Side-chain recognition between a minibinder and an acetyltransferase

The target was the [ribosomal protein bS18]-alanine N-acetyltransferase from Armatimonadota, possibly a single domain of it: MAGYQVEPMLESHMAAVMELERICNPAPWSESSFQAELSNHQATYLVATHNTTLVGFAGYWSIIDEAHVTNIAVHPNHRRNGVGRLLMERILEAAKTTDHTCSTLEVRAGNVAAITLYEKLGFVRCGLRKGYYPKDKEDAVVMWLYGLT

The starting design was an 83-residue minibinder: QIVFTKESVEKLLELLRFMKDSDDSGDEEVRREAEELIEEVQELLKKGKDPDEEFQREARKLLKKFRDFLRKYRGQYHSIVFQ

Predicted structure:
Amino acid sequence: MAGYQVEPMLESHMAAVMELERICNPAPWSESSFQAELSNHQATYLVATHNTTLVGFAGYWSIIDEAHVTNIAVHPNHRRNGVGRLLMERILEAAKTTDHTCSTLEVRAGNVAAITLYEKLGFVRCGLRKGYYPKDKEDAVVMWLYGLT
Amino acid sequence: QIVFTKESVEKLLELLRFMKDSDDSGDEEVRREAEELIEEVQELLKKGKDPDEEFQREARKLLKKFRDFLRKYRGQYHSIVFQ
């Protein structure tokens, strides 16, 4: 991945994270929520940069041995360049090295590109949450990755 | 096979407190459910000695309740897994 780097999310990233969140999420998390995540001992957040410009982020919560993906976002201009896959691979690597045995996520039922990516990473569809997303009431597909270790 | 330890349940408690304290939804039901789960986890930790079969049974019940709560929390707090 030429020019792309992945590193821990830091306070200095927050302005760029919030701008990207507003671009990517119809119902964005608040800045206070992302600020709080930096102090959450059960959270792991990474950012992707391209020549020092933040172009994506992802994170998960540790729940026992389960890595529950909370966010993944990639700037529209950097999509289909493998950034989403890179971020997912790096957070799953982090989870594996800290003794997580599985991972889970929710994804918009209409987000075929994301679902396809997750299936290529080994996630399987396990359920549906009707009306899960707040503004448009889109359903969420629940996916699990087993055998992470 | 999930094997629960006092340490892993203590980390779950820490996350529950974080969720309650960082909740900015204004939804009192979410806050109340978080408080109820916190109490249940605290009771398990008080009565737990070495992790035995009873501890494992109770912890599995709590994990199921926590997953149900997380689904409510993430939906109401607009958790987005992919953009």
């Amino acid at each position: 991945m030429a020019g792309y780097q992945v590193e821990p999310m830091l306070e200095s990233h927050m302005a760029a994270v919030m701008e990207l969140e507003r671009i990517c999420n119809p119902a964005p998390w608040s800045e206070s929520s992302f600020q709080a995540e930096l102090s959450n001992h059960q959270a792991t957040y990474l950012v992707a940069t391209h020549n020092t410009t933040l172009v994506g982020f992802a994170g998960y919560w540790s729940i026992i041995d389960e890595a529950h993906v909370t966010n993944i976002a990639v700037h529209p201009n950097h999509r289909r360049n493998g950034v989403g896959r890179l971020l997912m691979e790096r957070i799953l690597e982090a989870a594996k090295t800290t003794d997580h045995t599985c991972s889970t996520l929710e994804v918009r039922a209409g987000n075929v590109a994301a679902i396809t990516l997750y299936e290529k990473l080994g996630f399987v569809r396990c359920g549906l949450r009707k009306g899960y997303y707040p503004k448009d009431k889109e359903d969420a597909v629940v996916m699990w990755l087993y055998g992470l270790t | 096979q999930i094997v629960f330890t006092k340490e892993s349940v203590e980390k779950l408690l820490e996350l529950l407190r974080f969720m309650k304290d960082s909740d900015d939804s204004g939804d009192e039901e979410v806050r109340r459910e978080a408080e109820e789960l916190i109490e249940e986890v605290q009771e398990l930790l008080k009565k737990g000695k070495d992790p035995d079969e009873e501890f494992q049974r109770e912890a599995r019940k709590l994990l199921k309740k926590f997953r149900d709560f997380l689904r409510k929390y993430r939906g109401q707090y607009h958790s987005i897994v992919f953009q």

The site centered on a hydrophobic stretch of the target, W61, I63 and I64, which met binder I2, F4 and the first and third helices. Target H41 and Q42 formed a polar edge beside the first helix, while the charged E66, E106 and R129 faced the third helix and its exit. The binder's tail reached toward target I72 and Y118. All structures and outcomes here were computed by a predictive model, and binding was never measured.

Trial 1 combined I2->Y, L63->H and S79->Q, and the modelled interface improved. Y2 kept the contacts with target I64 and D65, and Q79 only grazed the surface. In the third helix, H63 stayed against target I64 and added a hydrogen bond to target E66, which leucine cannot make. That bond may explain the gain, although it was not tested alone. All three edits entered the current lead.

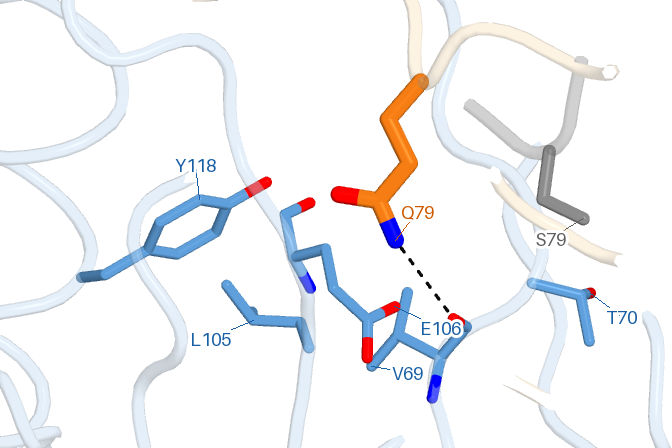
S79->Q near target V69, T70 and E106, with the old binder laid onto the new pose, the old side chain gray, the new one orange and target residues blue. Throughout, dashed lines are the polar contacts of just the one model drawn; the text counts only contacts that most of the models share.

With F4->L, R67->A and Y73->W, trial 2 was predicted to bind far worse. L4 still met target I64, but alanine gave up the salt bridge to target E66 and the packing against W144. The bulkier W73 lost tyrosine's contact with target W61. Either third-helix loss could have been responsible, and the edits were dropped.

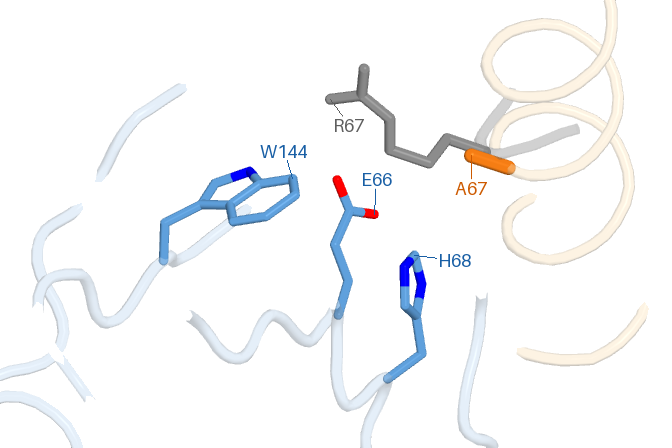
R67->A beside target E66, H68 and W144.

In trial 3, R71->H alone was computed to be favorable. This third-helix arginine had formed a salt bridge with target E106, but had also held its positive charge near target R129. Histidine, shorter and mostly neutral, hydrogen-bonded to R129 instead. Relief of repulsion probably outweighed the lost bridge, and H71 joined the current lead.

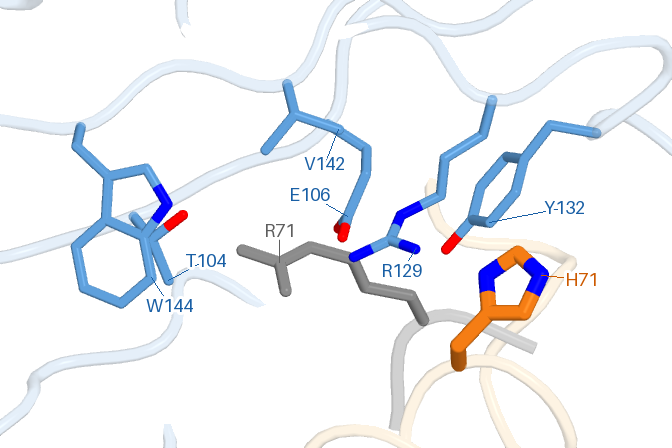
R71->H among target T104, E106, R129 and Y132.

Trial 4 introduced L15->I, L70->F and R74->Q, and the modelled interaction got weaker. In the first helix, isoleucine no longer reached target I63, and neighboring binder E14 lost its hydrogen bond to target Q42. F70 picked up target I63, while Q74 left target W61 for T70 and Y132. The new contacts apparently did not compensate, so the current lead stood.

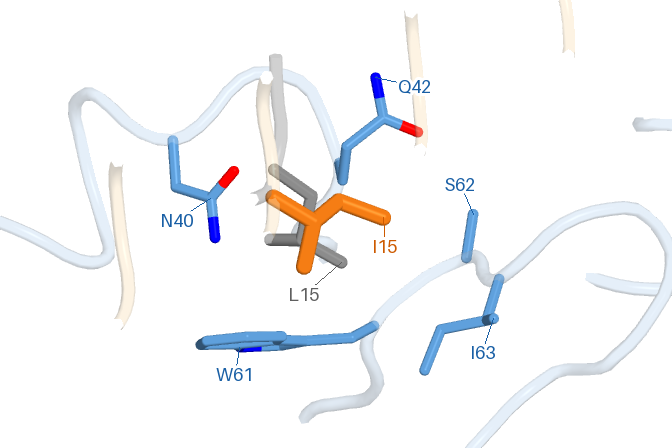
L15->I with target Q42, W61 and I63.

The design in trial 5, carrying E14->D, F18->L and Q76->E, was expected to be a much weaker binder. Aspartate, one carbon shorter, lost the hydrogen bonds to target H41 and Q42. The F18 ring had covered target A36, E37 and N40, whereas leucine reached only N40. Loop position 76 had made little contact anyway, which pointed to the first-helix edits. None was kept.

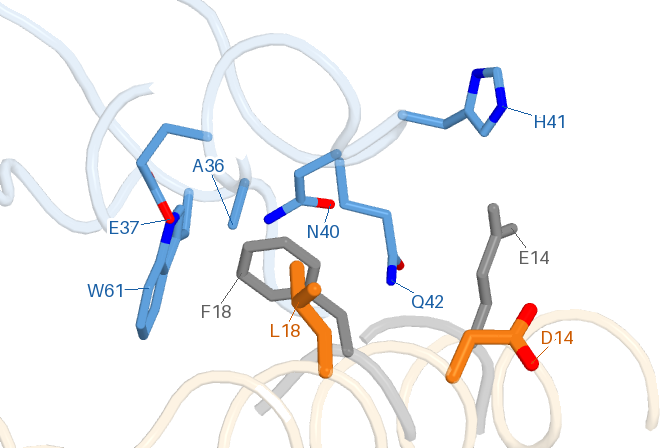
F18->L and E14->D facing target A36, E37, N40, H41 and Q42.

Trial 6 joined E14->D to L15->Y and Y77->F, and the modelled interface deteriorated sharply. D14 again lost its hydrogen bonds, and F77 remained peripheral. Y15 kept target Q42 and I63 but lost W61, perhaps because a large polar ring fitted leucine's space poorly. The set was discarded.

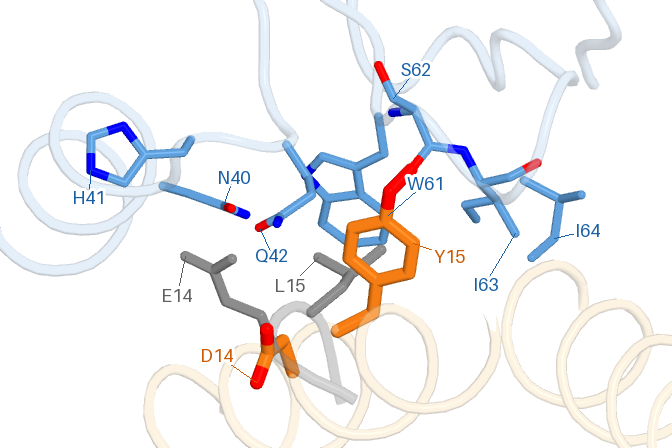
L15->Y and E14->D near target H41, Q42, W61 and I63.

Y2->K, R74->S and Y77->F, in trial 7, were computed to be strongly unfavorable. K2 traded packing against target I64 for salt bridges to D65 and E66. S74 left target W61 and hydrogen-bonded to E106 and Y132, while F77 settled against target W29. Binder H71 also lost target R129. The added polar contacts, which must compete with water, may not have repaid these losses. The current lead remained.

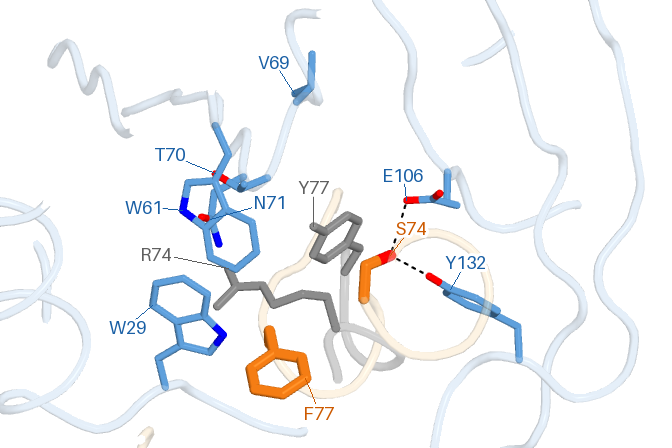
R74->S and Y77->F with target W29, W61, E106 and Y132.

Trial 8 made the single edit K11->N, and predicted binding stayed about the same. Both side chains rested against target Q42, suggesting that this first-helix contact did not need a charge. Lysine was retained.

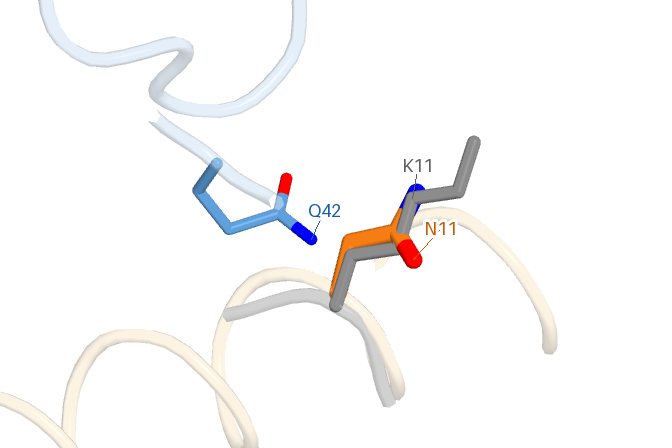
K11->N beside target Q42.

After L15->Y, Y77->Q and H78->E in trial 9, the modelled interaction got much weaker. Y15 kept leucine's partners this time, but binder E14 lost its hydrogen bond to target Q42, hinting that tyrosine disturbed the first helix's fit. In the tail, Q77 made only slight contact, and E78 gained a salt bridge to target R108. The edits were not adopted.

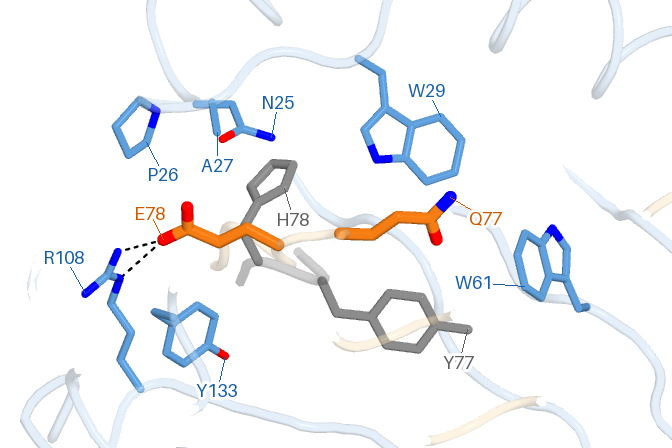
H78->E and Y77->Q near target P26, W61 and R108.

Trial 10, with F18->V, D24->P and H71->Q, was predicted to bind worse. Q71 preserved the hydrogen bond to target R129, and proline removed only faint loop contacts. Valine, however, surrendered nearly all of phenylalanine's contact with target A36, E37 and N40, making it the likeliest cause. The current lead was unchanged.

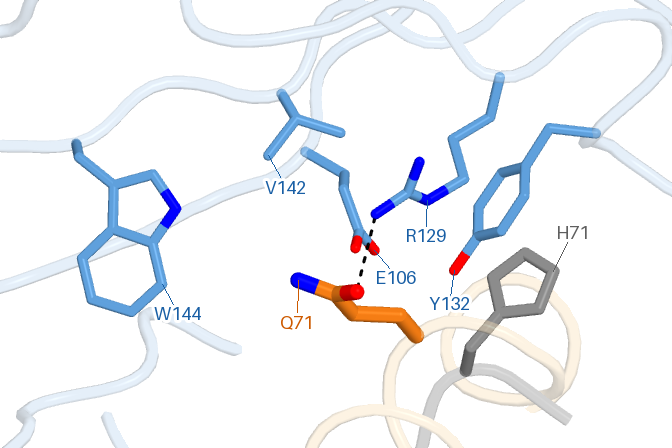
H71->Q with target E106, R129 and Y132.

V81->A left the modelled interaction about as strong in trial 11. The smaller tail residue largely withdrew from target I72, so that contact seemed to contribute little. Valine stayed.

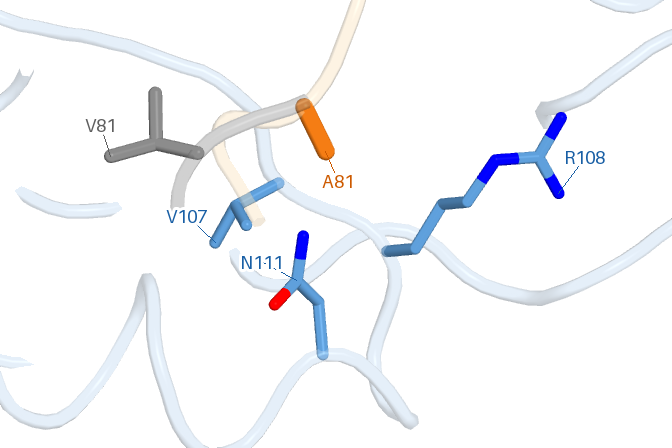
V81->A near target V107, R108 and N111, with the old binder laid onto the new pose.

In trial 12, E14->D, F66->Y and Q83->M made the modelled interface deteriorate. D14 lost steady contact with the target, Y66 still lay against target I63, and the terminal residue moved from target L117 to R79. Binder H71 also lost its hydrogen bond to target R129. No single cause could be separated, and the edits were set aside.

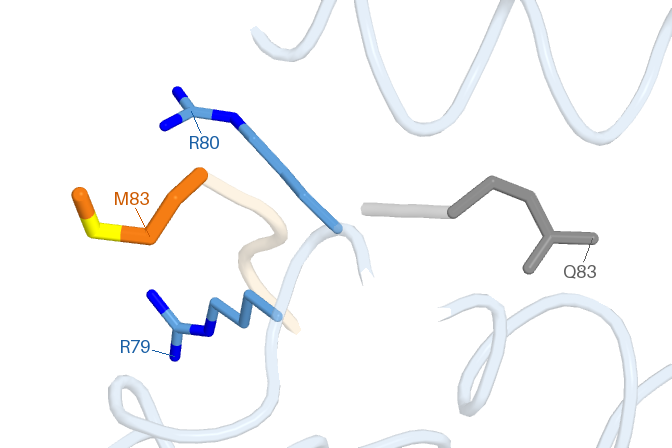
Q83->M beside target R79 and R80, with the old binder overlaid on the new pose.

Trial 13 brought R74->I, Q76->V and H78->Q, giving what was expected to be a weaker binder. Isoleucine lacked the long arginine's contact with target W61, while the other two loop positions had little contact before or after. These small differences explained the result only poorly. The current lead was kept.

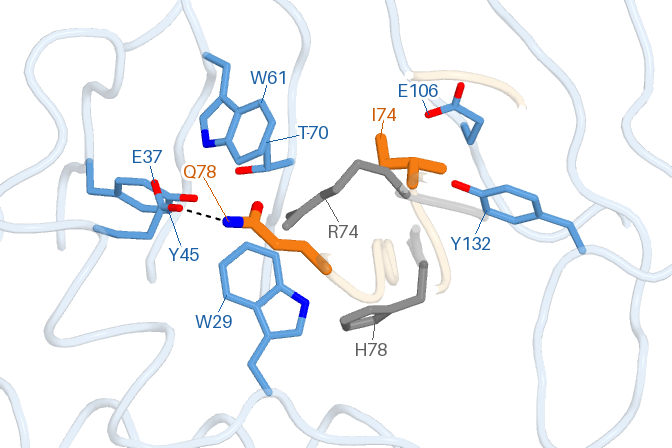
H78->Q and R74->I near target W29, W61, T70 and E106, with the old binder laid onto the new pose.

M19->I, H78->I and F82->E were computed to be unfavorable in trial 14. I19 still met target W61, and I78 gained packing against target T70. E82 replaced an aromatic contact with target R79 by a salt bridge. The contacts offered no clear explanation, and none of the edits was carried forward.

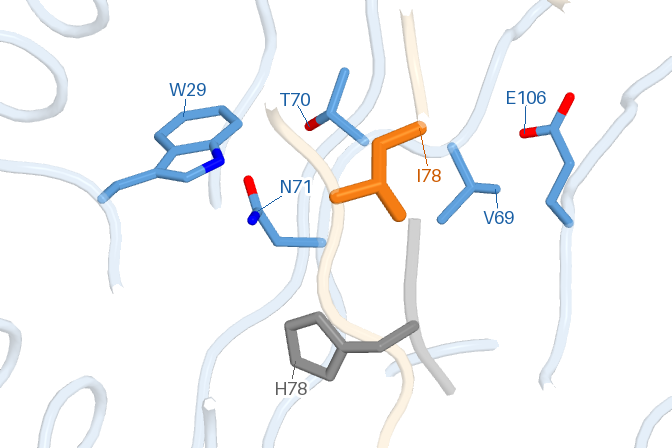
H78->I among target W29, T70 and E106, with the old binder overlaid on the new pose.

Trial 15 combined H71->G, R74->G and G75->H, and the modelled interaction got stronger. The glycines gave up the hydrogen bond to target R129 and the packing against W61. In exchange, the backbones of G74 and H75 hydrogen-bonded to target Y132, and the H75 ring lay against target Y132 and P134. Glycine's small size and flexibility may have let the chain leaving the third helix settle closer, although no edit was isolated. All three passed into the current lead.

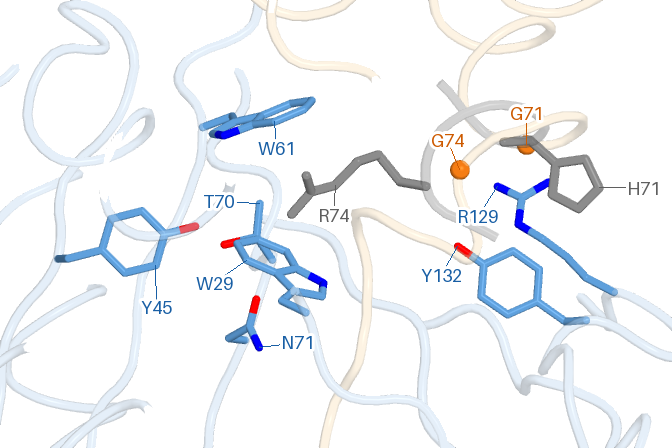
R74->G and H71->G with target W61, R129 and Y132.

With F4->Y, E14->D and V81->A, trial 16 was predicted to bind about equally well. Y4 kept the contact with target I64, while D14 lost its hydrogen bonds. A81 lost valine's packing around target C24, N25 and A73 and its backbone bond to target I72, which binder F82 now touched. Either those contacts were dispensable or other changes offset them. The current lead stood.

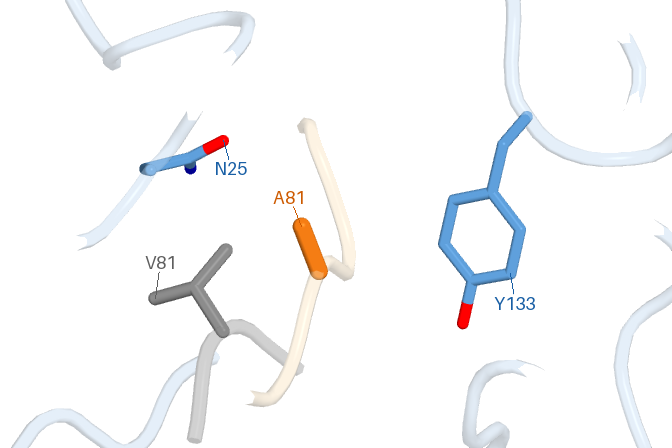
V81->A near target N25 and Y133, with the old binder laid onto the new pose.

The best design came from trial 15 and carried I2->Y, L63->H, R71->G, R74->G, G75->H and S79->Q. Its interface was modelled with confidence, and it was predicted to bind far better than the start: QYVFTKESVEKLLELLRFMKDSDDSGDEEVRREAEELIEEVQELLKKGKDPDEEFQREARKLHKKFRDFLGKYGHQYHQIVFQ

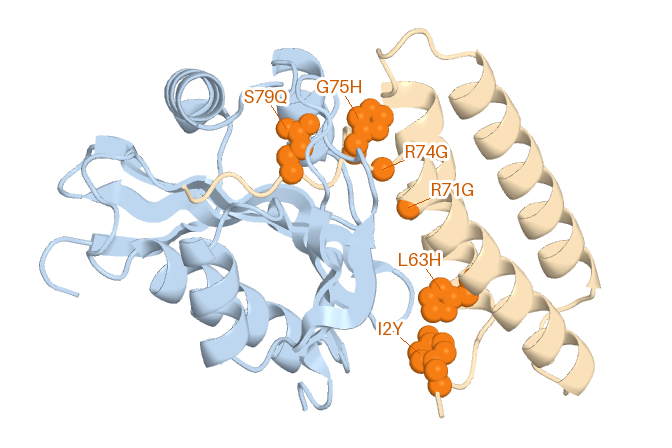
The final complex, with the target pale blue, the binder pale orange and side chains that differ from the start as orange spheres.

The predictions favored a binder that covered target W61, I63 and I64 with nonpolar or aromatic side chains, here Y2, F4, L15, M19, F66, L70 and Y77, and laid the F18 ring across target A36, E37 and N40. Binder H63 and R67 supplied a hydrogen bond and a positive charge to target E66. Glutamate at binder position 14 reached target H41 and Q42 where aspartate fell short, although that loss was once tolerated.

From the end of the third helix, the predictions favored glycines at 71 and 74 together with H75 against target Y132. In that arrangement, binder H78 hydrogen-bonded to target E106, binder Q79 and V81 paired backbones with target T70 and I72, and binder I80 nestled among target V69, I72, V107 and Y118. The predictions argued against arginine beside target R129 and, less certainly because the edits came in groups, against isoleucine or tyrosine at binder position 15, smaller residues at 18 or 67, and trading packing for new salt bridges.